The target is peptide methionine sulfoxide reductase from Jannaschia: MTDAETVSAALHDLPLGTFRTEVAGVDWIVTRTLFSRGASEKLVARALDGSDYISFNLYRLDRGPLLKPCEMPRAKVVAFMADLVQRR

The starting binder is an antibody Fv: VH: QVQLVQSGAEVKKPGASVKVSCKASGYTDTSRAVNWMRQAPGQGLEWMGWINTYDRDTKYADKFQGRVTFTLDTSISTAYMELSRLRSDDTAVYYCARWISERYLKDYWGQGTLVTVSS VL: DVVMTQSPLSLPVTLGQPASISCRSSQSLEHDLGIILLHWYLQKPGQSPQLLIYKVSNRYSGVPDRFSGSGSGTDFTLKISRVEAEDVGVYYCMQIFHLPHTFGQGTKLEIK

Co-folded model of the target and the binder:
Amino acid sequence: MTDAETVSAALHDLPLGTFRTEVAGVDWIVTRTLFSRGASEKLVARALDGSDYISFNLYRLDRGPLLKPCEMPRAKVVAFMADLVQRR
Amino acid sequence: QVQLVQSGAEVKKPGASVKVSCKASGYTDTSRAVNWMRQAPGQGLEWMGWINTYDRDTKYADKFQGRVTFTLDTSISTAYMELSRLRSDDTAVYYCARWISERYLKDYWGQGTLVTVSS
Amino acid sequence: DVVMTQSPLSLPVTLGQPASISCRSSQSLEHDLGIILLHWYLQKPGQSPQLLIYKVSNRYSGVPDRFSGSGSGTDFTLKISRVEAEDVGVYYCMQIFHLPHTFGQGTKLEIK
């Protein structure tokens, strides 16, 4: 699976809207927003101690998902999403 | 007991660079970020950015983007801030901090490092 | 950038009297879940800032109960019920919800 496919699958395990969760000993506020009837979505996550931030868009295209991190490393987004889903 | 101990005062000429160190002594299980602030003489506090100690990711305030670099040497529990192309208005006390964490509820600031930029 | 505006900037107070410091943000600091990442610091003369109140209203360990914080949305207040000589210094509000993180300009508290 590509990184984009992995993140797309992980997003389906999350509630829409805003929720609080714990990832690797840090509390986070996560907001998942859908656009274009689910053809794209945005996730923004903020560490509650102000120490970290995640932001990306995911577009579901006919050729497959396209992952666009917002001014951060792709690997950071992929690792965060993997950890988030593992924690449920 | 945790302390953040910063390197000593520096005097620099315009155009030079400065590198300030921030060493954690003791257990540092607090927020993941080392935040850097500065305070010009008689002025308020200004956030410069952070470095995340888990993944070394950095965030710089736009004003400093392109002139500042944050780094870590985890082998000696030390963070660094390097500011280049110094100007006289970069004269300030520079602070590192690890702010309160939900898990450990501890807030730590270094003692400050005066950097004076004069011709 | 979120601008944090403190009022007053200079606060002369008679010992034993109450003091109140206002902090207003240019954008809401309130998340959908009601979590507000707004902190208050005191910088005593010649010292590093020290945390007084975190997340609007929680007193940091060792902070006397004469200090209290309140507020929501864009309006926040730090109160000192009875000012003591050791309370002299510059008070800052700080927000860590929006990037960049920003401080108020500071309120210098002095004894009359």

Binder residues are marked HC (heavy chain) or LC (light chain), and unmarked residues belong to the target. Numbering is sequential along each chain.

The site centres on the target loop from L48 to S51, flanked by strand residues T18, R20, D27, I29, R46, D52 and Y53, with K76 and D83 on helical surface nearby. At the start, HC W50, HC N52, LC L37 and LC H101 surround that loop.

Every structure and effect here comes from computed models of the complex, not from measurement. Each variant is compared with its parent, the best design so far.

Problem: How do HC R32G, HC Y54R and HC D57S affect the predicted favourability of binding?

Solution: It rises sharply, and this variant becomes the parent. In CDR-H2, HC R54 packs against A24 and forms a salt bridge with D83, which the tyrosine only grazed. HC S57 trades a salt bridge to K76 for a hydrogen bond and removes a negative charge beside D52. In CDR-H1, HC G32 gives up the arginine's contacts with A24 and V26. Better charge matching may contribute, but no mutation can be credited alone.

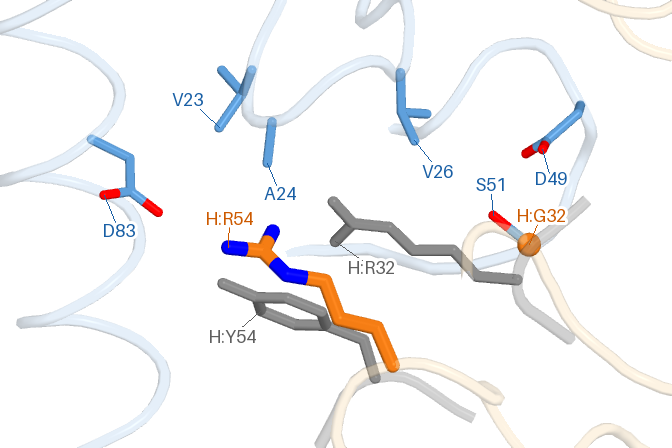
HC R32G and HC Y54R near A24, V26, D49, S51 and D83, with old side chains gray, new ones orange and target residues blue. Throughout, dashed lines are the polar contacts of just the one model drawn; some don't hold up in repeat predictions, and the text doesn't count them.

Problem: Do HC G32L and HC R54K give better predicted affinity than the parent has?

Solution: No, poorer affinity, so the parent stays. HC L32 gains packing against V26, but HC K54 loses the D83 salt bridge and scarcely reaches A24. The hydrogen bond from HC N52 to the S51 backbone also disappears. Lysine's shorter reach or leucine's bulk could be responsible.

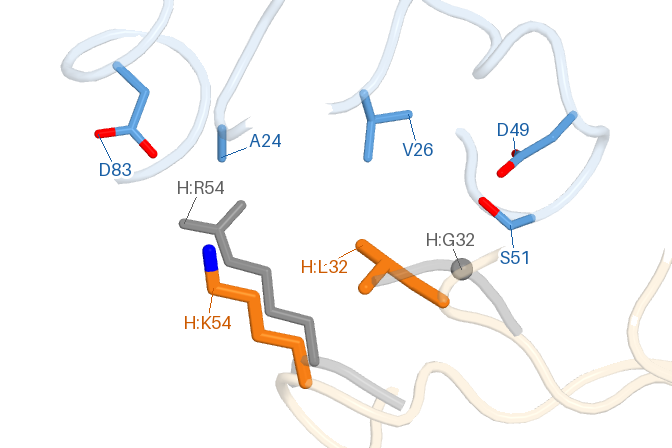
HC G32L and HC R54K with target A24, V26, D49, S51 and D83.

Problem: Could you tell me whether LC I96D tends to improve or spoil modelled binding?

Solution: It tends to spoil it badly and is dropped. In CDR-L3, LC I96 rests against D49 and G50, whereas the variant cannot be placed reliably on the target. Replacing a nonpolar contact with a carboxylate beside D49 probably brings both repulsion and a cost for shedding water.

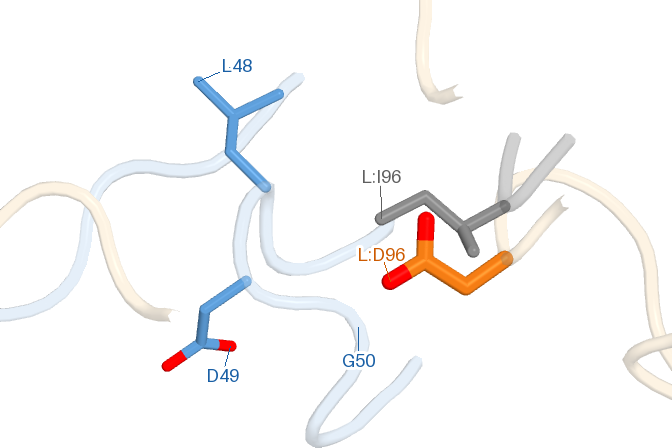
LC I96D beside target L48, D49 and G50.

Problem: What does HC T28I do to the computed favourability of binding?

Solution: It is essentially unaffected, and the parent is retained. Neither threonine nor isoleucine keeps a steady contact with the target from this CDR-H1 position, which likely explains the indifference.

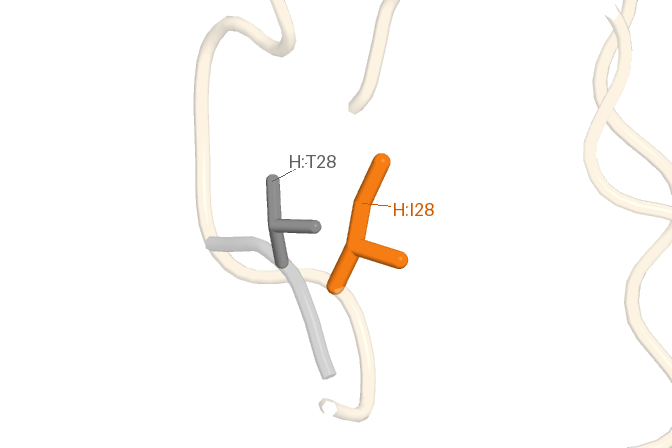
HC T28I, with no target residue close enough to be drawn.

Problem: Is affinity expected to exceed the parent's with HC G32R, HC R56G and HC R103K?

Solution: No, it is expected to be poorer, and the set is discarded. HC R32 regains A24 and V26 and adds a backbone hydrogen bond to D49. In CDR-H3, HC R103 packs and forms salt bridges with E22 and D27, while lysine keeps only the E22 bridge. HC position 56, in CDR-H2, has no lasting contact either way. Packing of HC S57 on K76 and LC I96 on D49 is also lost, so the losses may outweigh the gains.

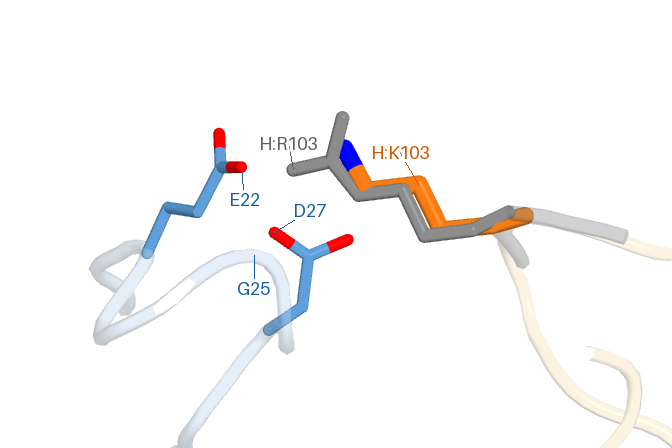
HC R103K with target E22, G25 and D27.

Problem: Would you say HC A33T and HC N52T tend to help or harm predicted binding?

Solution: They harm it greatly, and neither is kept. In the parent, HC A33 in CDR-H1 packs against S51 and HC N52 in CDR-H2 hydrogen-bonds to its backbone. The variant has no dependable bound arrangement. Branched threonines may fit poorly this close to the loop, though the two effects cannot be separated.

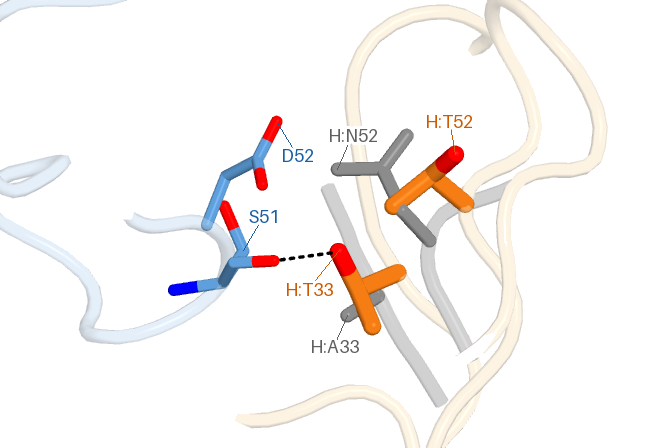
HC A33T and HC N52T next to target S51 and D52.

Problem: How does the modelled favourability of binding respond to LC L37I and LC I96F?

Solution: It goes down, and the parent stands. In CDR-L1, LC L37 packs against L48, which isoleucine only brushes. LC F96 preserves the contacts with D49 and G50, and HC R103 gains a hydrogen bond to the G25 backbone. Looser packing at L48 is a plausible cause, but the larger ring may also fit less well.

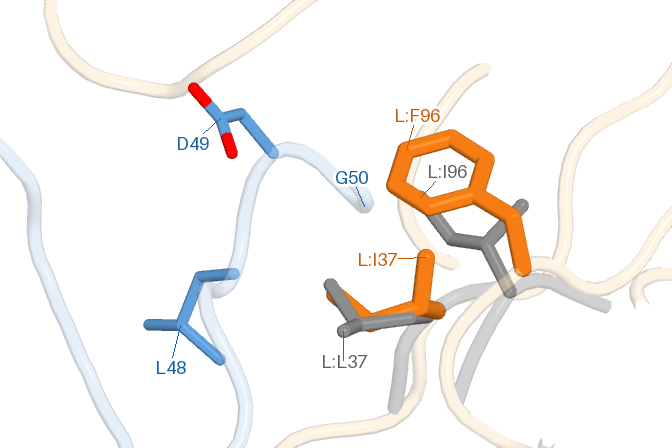
LC L37I and LC I96F around target L48, D49 and G50.

Problem: Do HC A33K and HC R54V give higher computed affinity than the parent has?

Solution: No, far lower, and both are dropped. The parent's HC A33 sits against S51, and HC R54 engages A24 and D83, but the variant's placement is too uncertain to assign contacts. Lysine probably crowds the central loop, and valine cannot form a salt bridge.

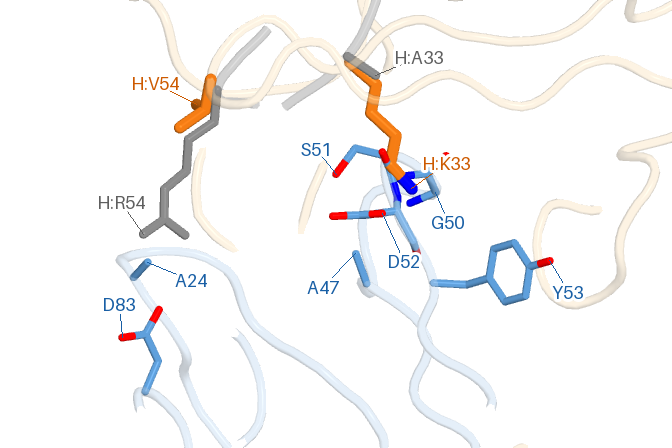
HC A33K and HC R54V laid onto the parent's pose, with target residues including A24, S51, D52 and D83.

Problem: Please tell me whether HC N52Y and HC R103H are predicted to improve or spoil binding.

Solution: They are predicted to spoil it severely, so the parent remains. HC N52 bonds to the S51 backbone and HC R103 pairs with E22 and D27, while the variant yields no trustworthy complex. Tyrosine may be too large for the asparagine's place, and histidine is shorter than arginine and mostly neutral.

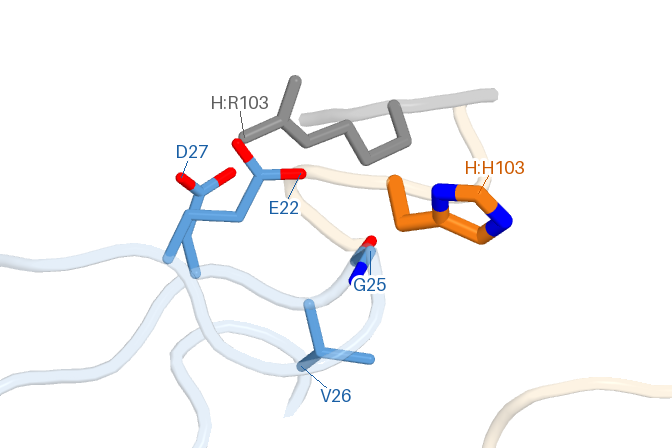
HC R103H laid onto the parent's pose near target E22, G25, V26 and D27.

Problem: How is the predicted thermodynamic favourability of binding affected by HC S101D?

Solution: It falls, and serine stays. Both residues pack against D49 from CDR-H3, but aspartate puts a negative charge next to another, the likeliest source of the loss. Nearby, HC R103 exchanges its packing on E22 for packing and a hydrogen bond at G25.

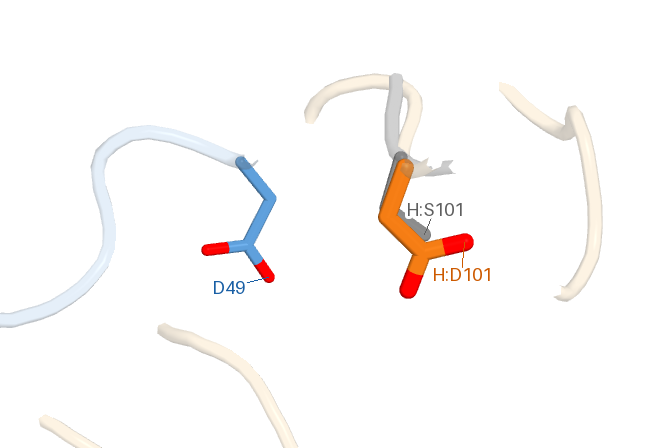
HC S101D beside target D49.

Problem: Does LC H31S give better modelled affinity than the parent has?

Solution: Yes, better affinity, and this variant becomes the parent. In CDR-L1, LC H31 packs against I29, whereas serine hardly reaches it. No new contact explains the gain; a smaller side chain may simply let the loop settle more comfortably.

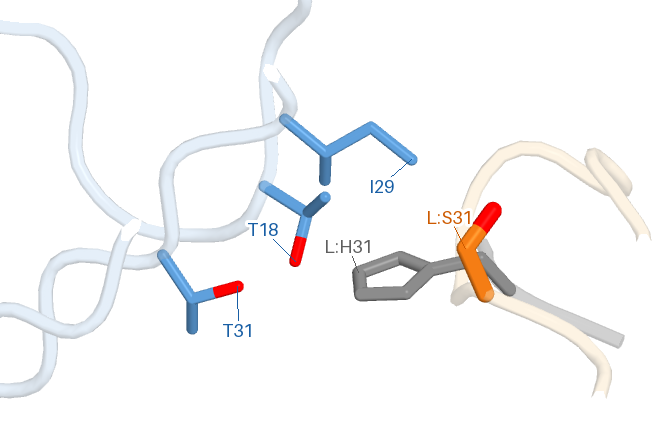
LC H31S with target T18, I29 and T31.

Problem: Could you say whether HC W99K and HC R103H tend to strengthen or weaken computed binding?

Solution: They weaken it greatly and are not adopted. In the parent's CDR-H3, HC W99 only grazes D49, and HC R103 forms salt bridges with E22 and D27. The variant finds no reliable position. Tryptophan may support the loop's shape, though HC R103H also appears in an earlier steep loss and could share the blame.

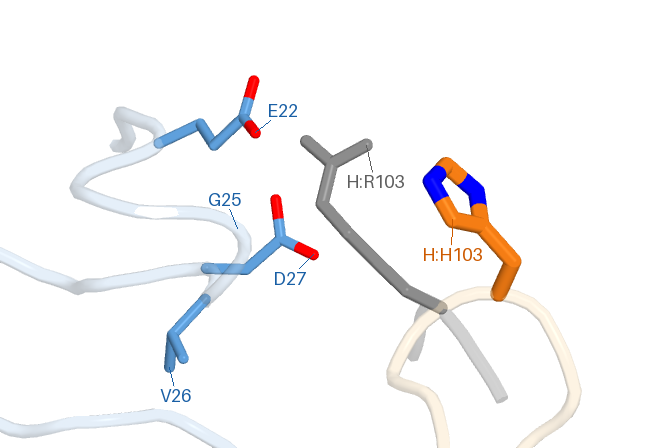
HC R103H overlaid on the parent's pose, with target E22, G25, V26 and D27.

Problem: What happens to the expected favourability of binding with LC I35W?

Solution: It drops steeply, so isoleucine is retained. LC I35, in CDR-L1, lies against the nonpolar I29 and L48. Tryptophan keeps L48 but leaves I29 for R20, and HC R54 loses its packing on A24. The large ring may be shifting the binder's seat on the target.

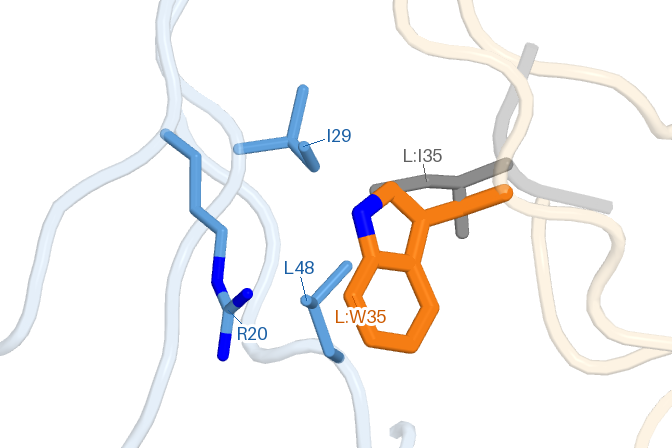
LC I35W among target R20, I29 and L48.

Problem: Is predicted affinity better than the parent's with HC W50Q, HC R54N and LC S31Y?

Solution: No, it is far poorer, and none is carried forward. In CDR-H2, HC W50 covers G50, S51 and D52; glutamine hydrogen-bonds to the G50 and S51 backbone but packs only against S51. HC N54 loses the D83 salt bridge and most contact with A24. LC Y31 adds packing on T18 and I29 and a hydrogen bond to T31. The new bonds apparently cannot offset the lost coverage, the lost charge or the added bulk.

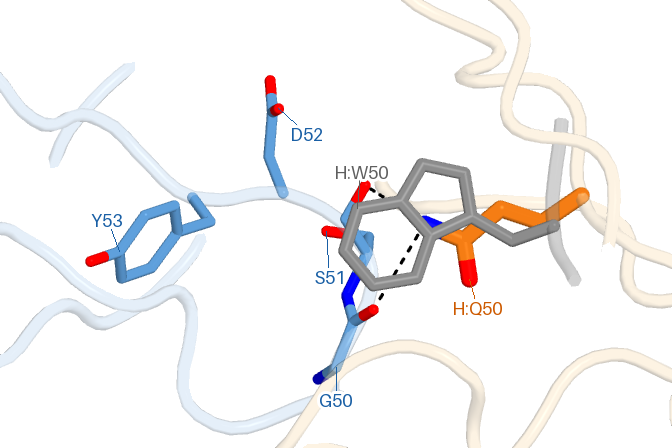
HC W50Q with target G50, S51, D52 and Y53.

Problem: I would like to know whether HC T53I, HC R54Y and HC R103K improve or spoil modelled binding.

Solution: They seem to do neither, and the parent stays. HC position 53, in CDR-H2, has no steady contact before or after. HC Y54 keeps A24 without the D83 salt bridge, and HC K103 keeps the bridge to E22 but not D27. LC I35 gains R20, while HC E102 comes near the like-charged D27. Either the lost bridges matter little or the mutations offset one another.

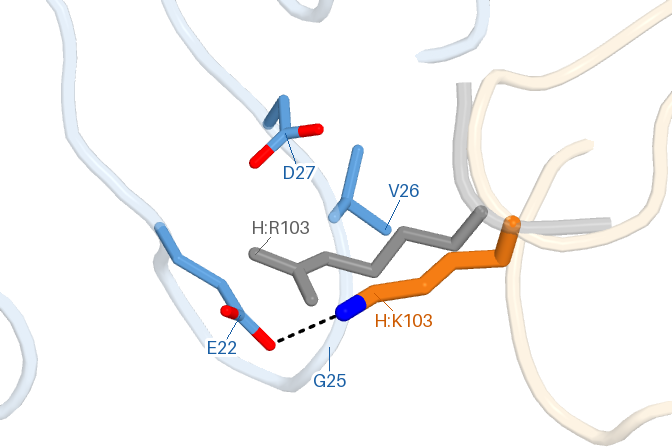
HC R103K near target E22, G25, V26 and D27.

Problem: How do HC R103K and LC V56A affect the computed favourability of binding?

Solution: It goes up, and both are kept. HC K103 gives up the arginine's salt bridges to E22 and D27 and merely brushes G25. LC position 56, in CDR-L2, makes no steady contact with either side chain. HC E102 approaches D27's negative charge, and LC I35 loses L48. These contacts do not explain the gain, and neither mutation is tested alone.

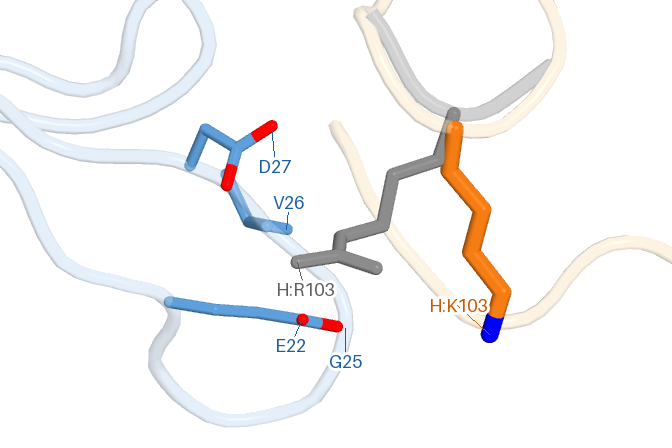
HC R103K alongside target E22, G25, V26 and D27.

The best design overall, predicted to bind far better than the start, carries HC R32G, HC Y54R, HC D57S, HC R103K, LC H31S and LC V56A: VH: QVQLVQSGAEVKKPGASVKVSCKASGYTDTSGAVNWMRQAPGQGLEWMGWINTRDRSTKYADKFQGRVTFTLDTSISTAYMELSRLRSDDTAVYYCARWISEKYLKDYWGQGTLVTVSS VL: DVVMTQSPLSLPVTLGQPASISCRSSQSLESDLGIILLHWYLQKPGQSPQLLIYKASNRYSGVPDRFSGSGSGTDFTLKISRVEAEDVGVYYCMQIFHLPHTFGQGTKLEIK

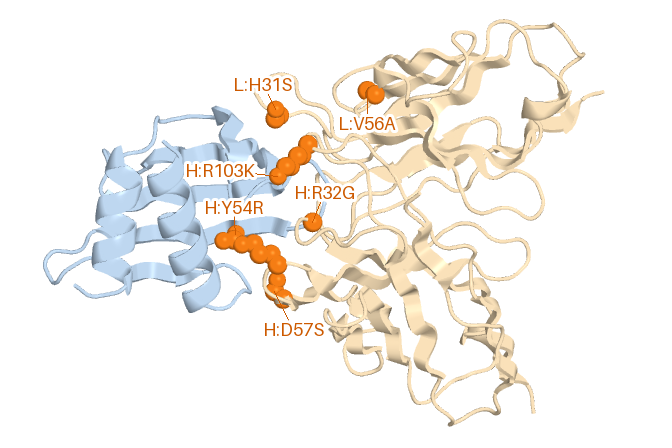
The whole final complex, with the target pale blue, the binder pale orange and side chains that differ from the start as orange spheres.

The predictions favour a close fit around the target's L48 to D52 stretch: a small HC A33, an aromatic HC W50, aliphatic LC L37 and LC I96, and hydrogen bonds to the target backbone from HC N52 and LC H101. Around this core, HC D55 and HC S57 meet K76, HC E102 pairs with R20, LC D32 and LC L33 cover T18 to R20, and LC F97 and LC L99 rest on R46 and Y53.

They also favour serine over histidine at LC 31 and isoleucine over tryptophan at LC 35. Glycine at HC 32, arginine at HC 54 facing D83, and lysine at HC 103 are supported only in combination with other mutations, and salt bridges from HC 103 appear dispensable. The clearest things to avoid are acidic side chains beside D49, at LC 96 or HC 101, and a bulky ring at LC 35. With less certainty, the predictions also argue against histidine at HC 103, replacing HC W50 or HC W99, and larger or branched residues at HC 33 and HC 52.